The target is a beta/gamma crystallin from Burkholderiales.

Target sequence: MYIHRALLCAALLASSSYAADTYVSKDEFDRIIATPFKVTNIKSGLVVEIHLKADGYATASQGYNDVGPWRRQGDNGYCVRWNKRRLEDRCVSFVKQDGKYAVTEPNGEVAWWLESAQ

Starting binder sequence: DDDLLQITAKFQDGDVKIEVDVVYNVKDETYDVKVKVEEDGKELKVDMKLDKKEKVTEMKVKASSPEMTLEKYEPLIELYVDLVLNVVDNPP

In silico complex, binder last:
């Protein structure tokens, strides 16, 4: 049983070359991760709370329970090796477009919304 | 349990309520998937086991009445199970 859906998106490129700085600043990133923050899966609506702790471990809770070591990835992202997903590091960056926050992968894919911190 | 990742999600699709519970075994890389479909006070339960490639290896179906069939709800079950499996494949 094969359960994939394909999405085709038409994109207007007229203003997108530098229409907006898509990555959050280091100050914004630091502010968001200073306390636990929530992400919402775009497809399912599942909400997960993430805490990137100073002791070097990240936790996920509420809709998903896991723990793993984390590290900064540049000024606006992080990598976590979730213990229950031991295959590889999960690396993401925080982006902001048109007042909406999201978490993007290195390939540009967005699977999770980030709850706005203002 | 340190070896089990559990995700439960509830969906409403019109008058149909769907609950999906996925338990991923980290060591075996296998899935136990339980789906409950409810419509008009009637229910269909589908228990599945998936291998590491997300292929169904076992399936058990139980219905509260004859009209609650796997064939009737299979497209919805596929859709919502895929949404929950996507969380396992794309962790936060």

All structures and binding effects here are predicted by computation rather than measured in a laboratory.

## Candidate 1

Problem: The starting binder, the first reference for comparison, receives V to E at position 26 and V to P at position 88. Its loop residue V26 rests against target K84 and R86, while its helical V88 touches target R85 and hydrogen-bonds to it through the backbone. Do these edits compromise recognition of the target?

Solution: Yes, predicted recognition is severely compromised. No reliable binding arrangement emerges. Proline may distort the helix, but either edit could be responsible.

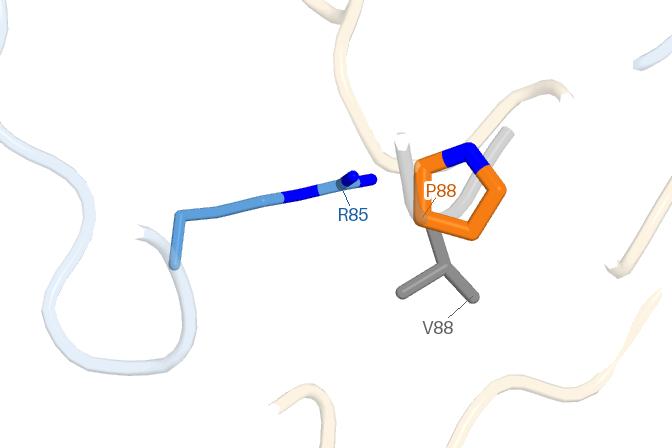
V to P at position 88 beside target R85, with the old side chain gray, the new one orange and the target's residues blue. Here and below, any dashes link polar atoms that lie close in one sampled model; only those that persist from model to model count as bonds in the text.

## Candidate 2

Problem: Binder L5, on the first strand, touches target Y64 and K84. The binder's last residue, P92, nestles against target V48, I50, Y64 and W112, its backbone hydrogen-bonding to W82. Predict the consequence of L to K at position 5 and P to A at position 92 for target engagement.

Solution: Probably weaker engagement. The modelled placement is uncertain. Lysine may repel target K84, and alanine offers the hydrophobic patch less surface.

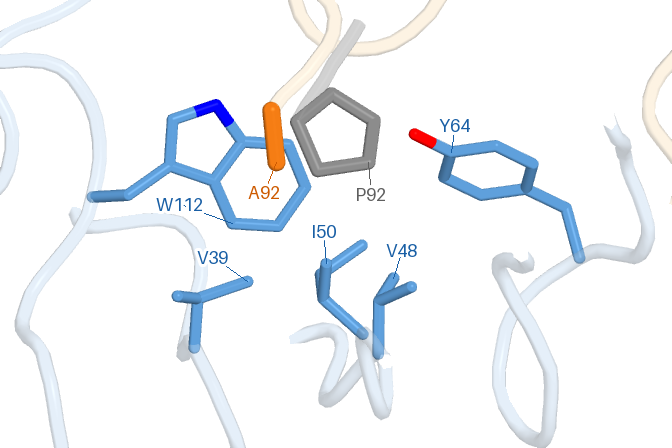
P to A at position 92, with target V39, V48, I50, Y64 and W112.

## Candidate 3

Problem: Binder Y24, on the second strand, hydrogen-bonds to target R85, which binder V88 also holds. Give a verdict on Y to W at position 24 with V to D at position 88: tighter, looser, or same binding?

Solution: Much looser, by prediction. The new contacts cannot be trusted, but tryptophan lacks tyrosine's hydroxyl, and aspartate may suit both helix and packing poorly.

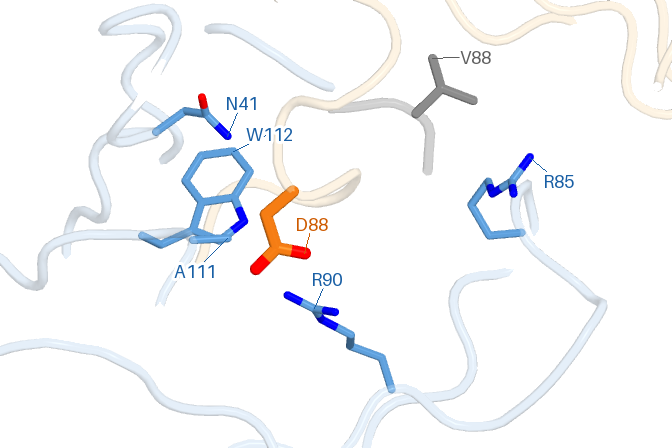
V to D at position 88, overlaid on the reference pose, with target N41, R85, R90 and W112.

## Candidate 4

Problem: Binder F11, on the first strand, touches target S44, and the backbone of binder loop residue N90 hydrogen-bonds to target W112. Do F to R at position 11 and N to Y at position 90 compromise recognition?

Solution: Yes, computed recognition is compromised. Without a dependable structure, the cause stays open: arginine may be unwelcome near a positive surface, or tyrosine may crowd the binder's tail.

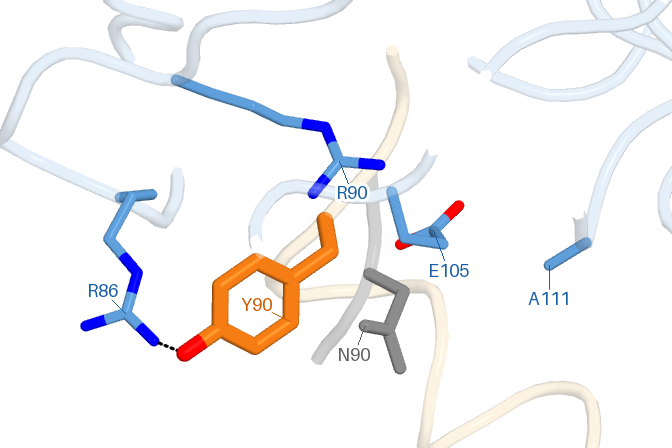
N to Y at position 90, with target R86, R90, E105 and A111.

## Candidate 5

Problem: The binder's helical V87 sits among target N41, L46, Y64 and W112. Predict the consequence of V to F at position 87 for engagement.

Solution: Weaker engagement is predicted. The binder finds no convincing placement, perhaps because an aromatic ring overfills this largely hydrophobic pocket.

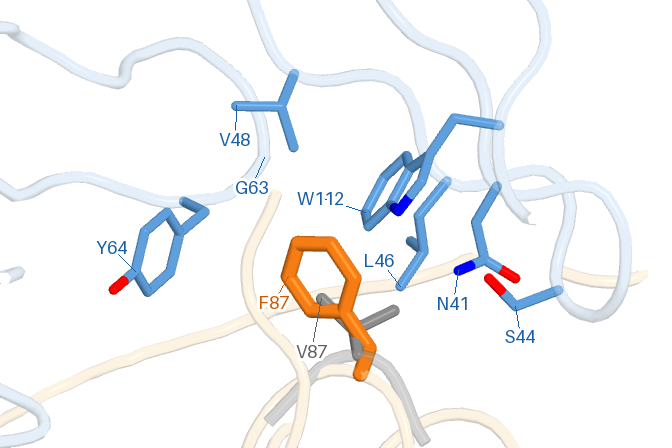
V to F at position 87, with target N41, L46, Y64 and W112.

## Candidate 6

Problem: In the binder's loops, D3 grazes target R86, and V26 lies against target K84 and R86. Give a verdict on D to N at position 3 with V to S at position 26: tighter, looser, or same?

Solution: Much tighter in the prediction, so this becomes the reference. Binder N3 hydrogen-bonds to target R86, and binder S26 to the backbone of target K84. Binder P92 trades target V48 and Y64 for V39. Compact polar groups plausibly suit this polar stretch, though neither edit is tested alone.

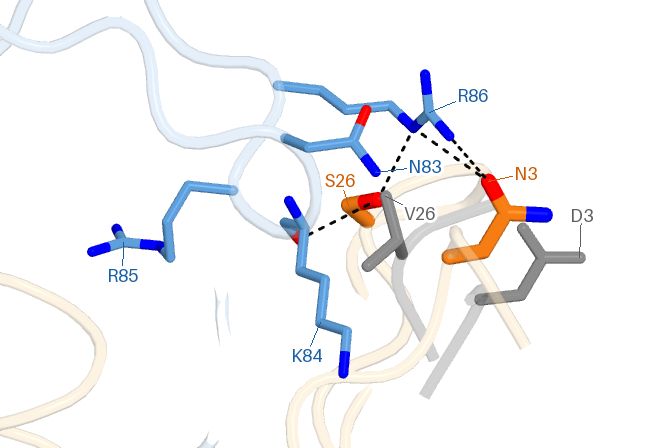
V to S at position 26 and D to N at position 3, with target N83, K84, R85 and R86.

## Candidate 7

Problem: In the new reference, binder Y24 only brushes target K84 and R85. Does Y to W at position 24, by itself, compromise recognition?

Solution: Yes, predicted recognition suffers greatly. Binder W24 leans on target R85, and binder Q6, T8 and Y31 gain hydrogen bonds to target N65, G63 and R85, respectively. However, binder L4, I7 and F11 lose their respective contacts with target K84, L46 and S44. The larger ring may displace the first strand, costing more than the new bonds return.

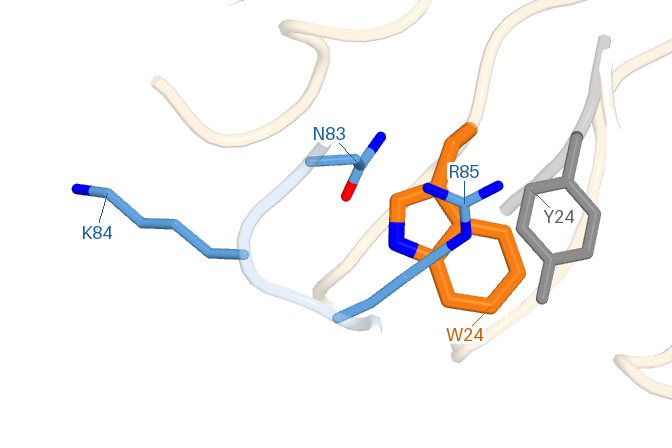
Y to W at position 24, with target N83, K84 and R85.

## Candidate 8

Problem: Binder N90, in the tail, hydrogen-bonds through its backbone to target W112. Predict the consequence of N to S at position 90 for engagement.

Solution: Much weaker engagement is expected. The backbone of binder S90 bonds to target R90 instead. Despite gains such as a salt bridge from binder D89 to target R85, binder V87 leaves target Y64, and binder P91 stops packing against target R90. Asparagine may help shape the tail.

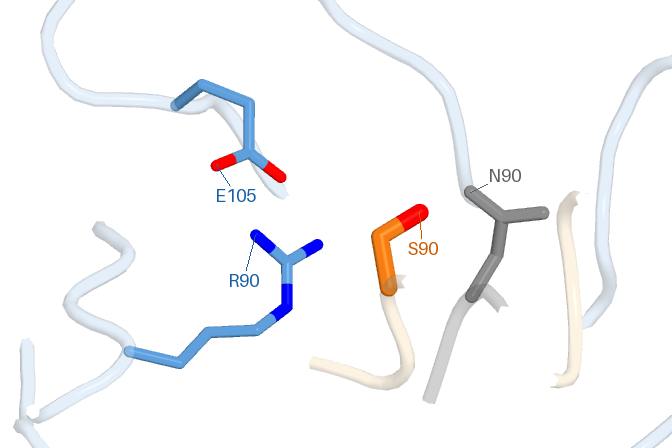
N to S at position 90, with target R90 and E105.

## Candidate 9

Problem: Binder L4, on the first strand, makes a backbone hydrogen bond to target K84, and the binder's helical D89 skims target R85. Give a verdict on L to N at position 4 with D to T at position 89: tighter, looser, or same?

Solution: About the same, as computed, and the reference stays. Binder N4 keeps the bond, probably because it needs only the backbone, and binder T89 scarcely reaches target R86.

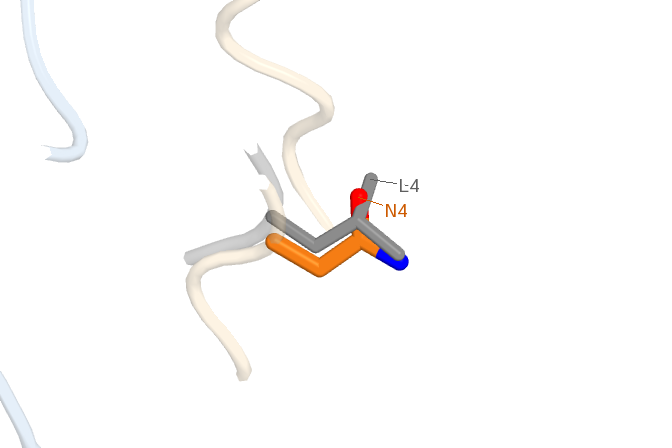
L to N at position 4, with no target residue near enough to draw.

## Candidate 10

Problem: In the binder's helix, N86 lightly touches target N41 and K43, and the backbone of V88 hydrogen-bonds to target R85. Do N to V at position 86 and V to E at position 88 compromise recognition?

Solution: Yes, predicted recognition falls sharply. No trustworthy complex forms. An acid at position 88 again accompanies a loss despite the nearby arginine, although the other edit may contribute.

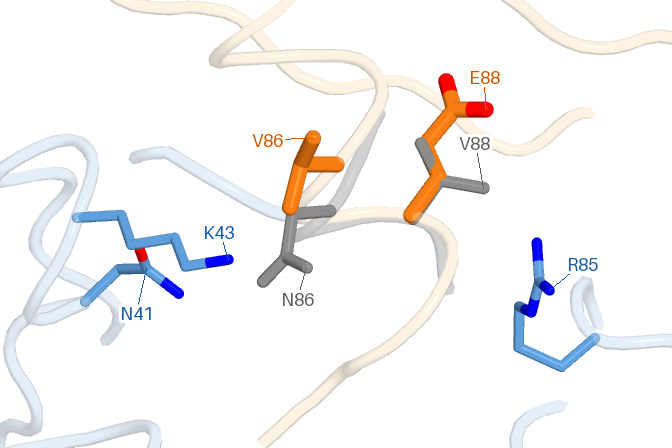
N to V at position 86 and V to E at position 88, with target N41, K43 and R85.

## Candidate 11

Problem: Binder A9, on the first strand, has no lasting target contact, and binder N86 just reaches target N41 and K43. Predict the consequence of A to I at position 9 and N to D at position 86 for engagement.

Solution: Stronger engagement is predicted, and both edits join the reference. Binder I9 takes over from I7 against target L46, while binder D86 remains peripheral. Binder Y24 and D89 engage target R85, though binder L4 loses its bond to target K84. Longer hydrophobic reach, a negative charge near target K43, or both may help.

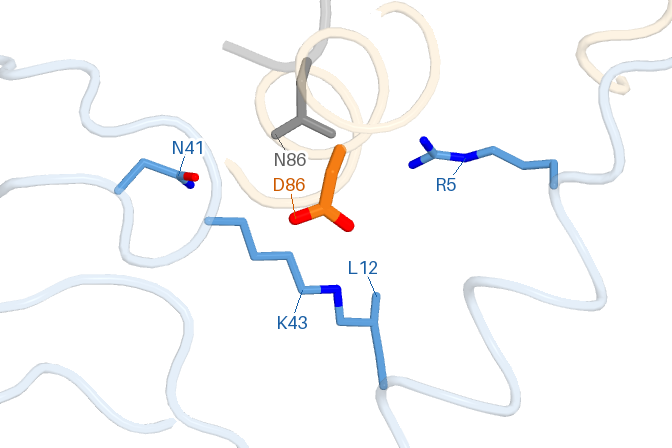
N to D at position 86, with target R5, L12, N41 and K43.

## Candidate 12

Problem: In the binder's helix, L85 lacks a consistent target partner, while V87 meets target N41, L46, Y64 and W112. Give a verdict on L to W at position 85 with V to Y at position 87: tighter, looser, or same?

Solution: Far looser, by prediction. The interface is too uncertain to read. Crowding at position 87 would match the phenylalanine result, but tryptophan could also disturb the binder's fold.

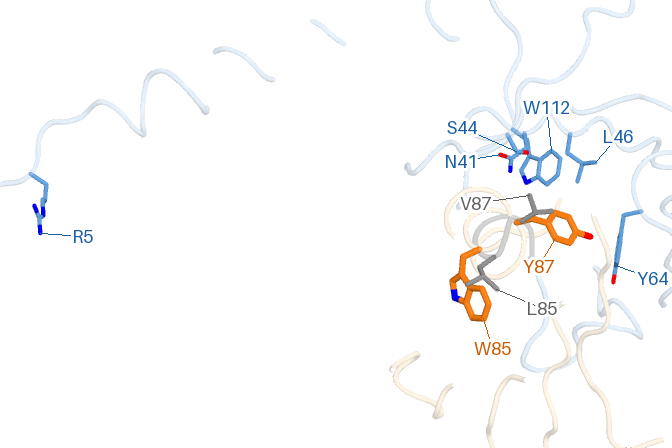
V to Y at position 87 and L to W at position 85, with target N41, L46, Y64 and W112.

## Candidate 13

Problem: The binder's helical V88 rests on target R85 and hydrogen-bonds to it through the backbone. Does V to I at position 88 compromise recognition?

Solution: No, predicted recognition improves, making this the reference. Binder I88 keeps both interactions, binder L4 regains its bond to target K84, and binder L5 now touches target R85. Isoleucine's extra carbon may fit more snugly along the arginine's nonpolar stem.

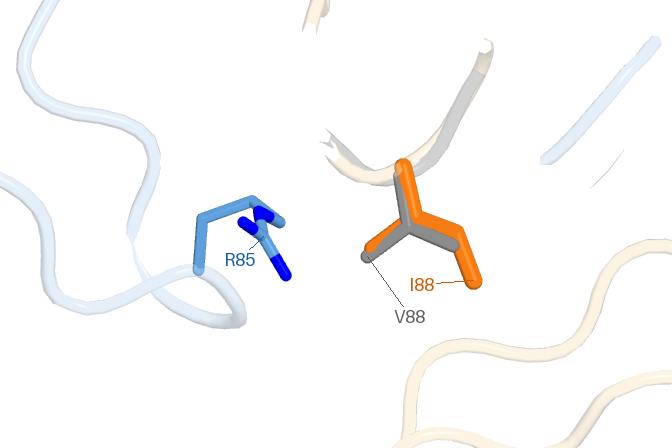
V to I at position 88, with target R85.

## Candidate 14

Problem: Binder I88 holds target R85, while binder P92 contacts target V39, I50 and W112 and hydrogen-bonds through its backbone to W82. Predict the consequence of I to E at position 88 and P to R at position 92 for engagement.

Solution: Much weaker engagement is expected. The modelled complex is unreliable. Both edits put long, charged side chains where nonpolar ones fit, which probably spoils the packing.

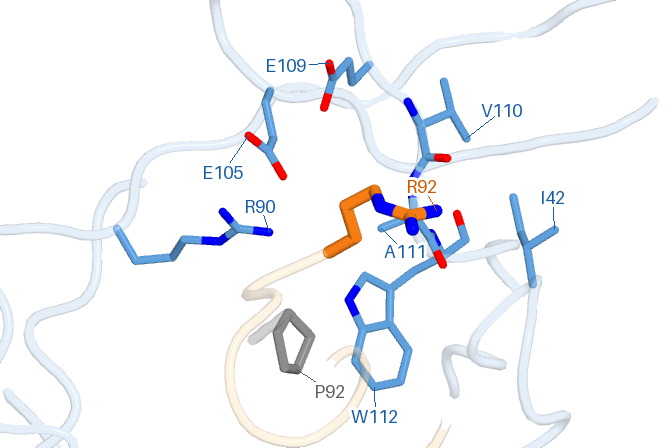
P to R at position 92, overlaid on the reference pose, with target R90, E105, A111 and W112.

## Candidate 15

Problem: The binder's helical L83 lies against target K43. Give a verdict on L to R at position 83: tighter, looser, or same?

Solution: About the same in the prediction, so the edit is not kept. Binder R83 touches target K43 and S44, and binder D86 gains a hydrogen bond to target N41. Arginine's stem may stand in for leucine while its charge stays exposed to water.

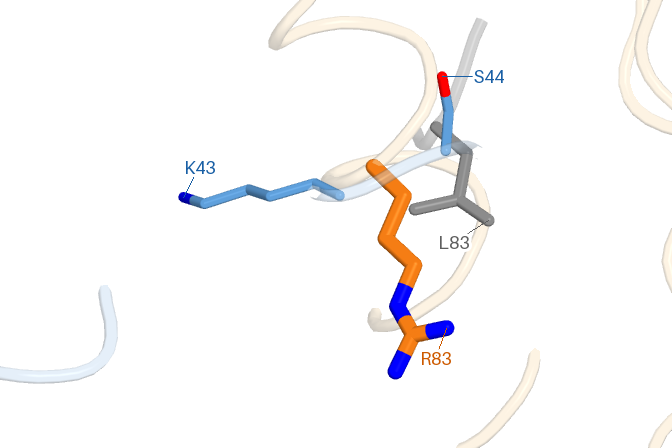
L to R at position 83, with target K43 and S44.

## Candidate 16

Problem: Binder V87 still occupies the pocket of target N41, L46, Y64 and W112. Does V to I at position 87 compromise recognition?

Solution: Yes, modelled recognition is compromised. Binder I87 has the same partners, and binder P92 exchanges target V39 for Y64. These contacts do not explain the loss, though a tight pocket would fit every replacement tried here.

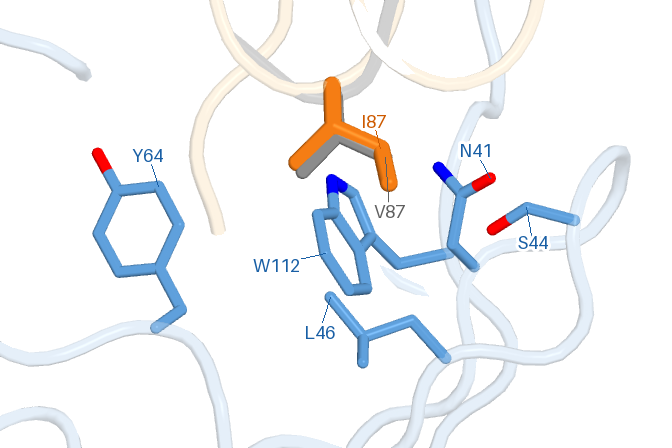
V to I at position 87, with target N41, S44, L46, Y64 and W112.

## The resulting design

Candidate 13 is the best overall, predicted to bind far better than the start. It carries D to N at position 3, A to I at position 9, V to S at position 26, N to D at position 86 and V to I at position 88.

Final binder sequence: DDNLLQITIKFQDGDVKIEVDVVYNSKDETYDVKVKVEEDGKELKVDMKLDKKEKVTEMKVKASSPEMTLEKYEPLIELYVDLVLDVIDNPP

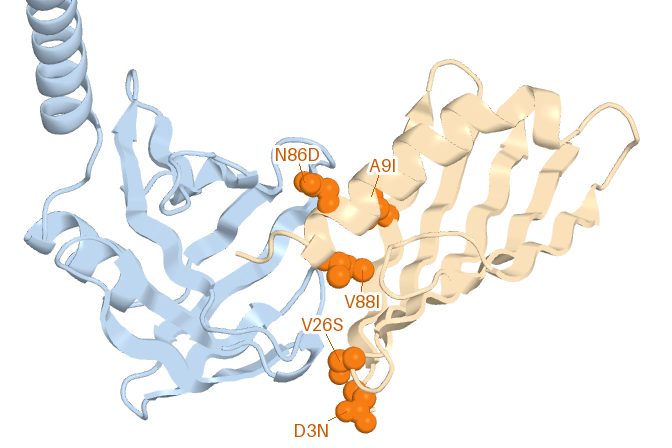
The final complex, with the target pale blue, the binder pale orange and side chains that differ from the start as orange spheres.

The predictions favor closely fitted nonpolar side chains on the binder: valine at position 87 for the pocket around target L46, Y64 and W112, and isoleucine at 88 against target R85. The binder's P91 and P92 cover target W82, R90 and the patch of V39, I50 and W112, while its L5, I7 and I9 line target Y64 and L46.

Around this core, the favored binder offers neutral hydrogen-bonding groups, N3 and S26, to target K84 and R86, and acids, D86 and D89, to target K43 and R85. The gains at binder positions 3 and 26, and at 9 and 86, are known only as pairs. Positions 4, 83 and 89 tolerate the replacements tried.

The predictions disfavor enlarging binder V87, placing tryptophan at 24 and replacing N90. Less certainly, since these edits always have companions, they also disfavor proline or an acid at 88 and giving up the proline at 92.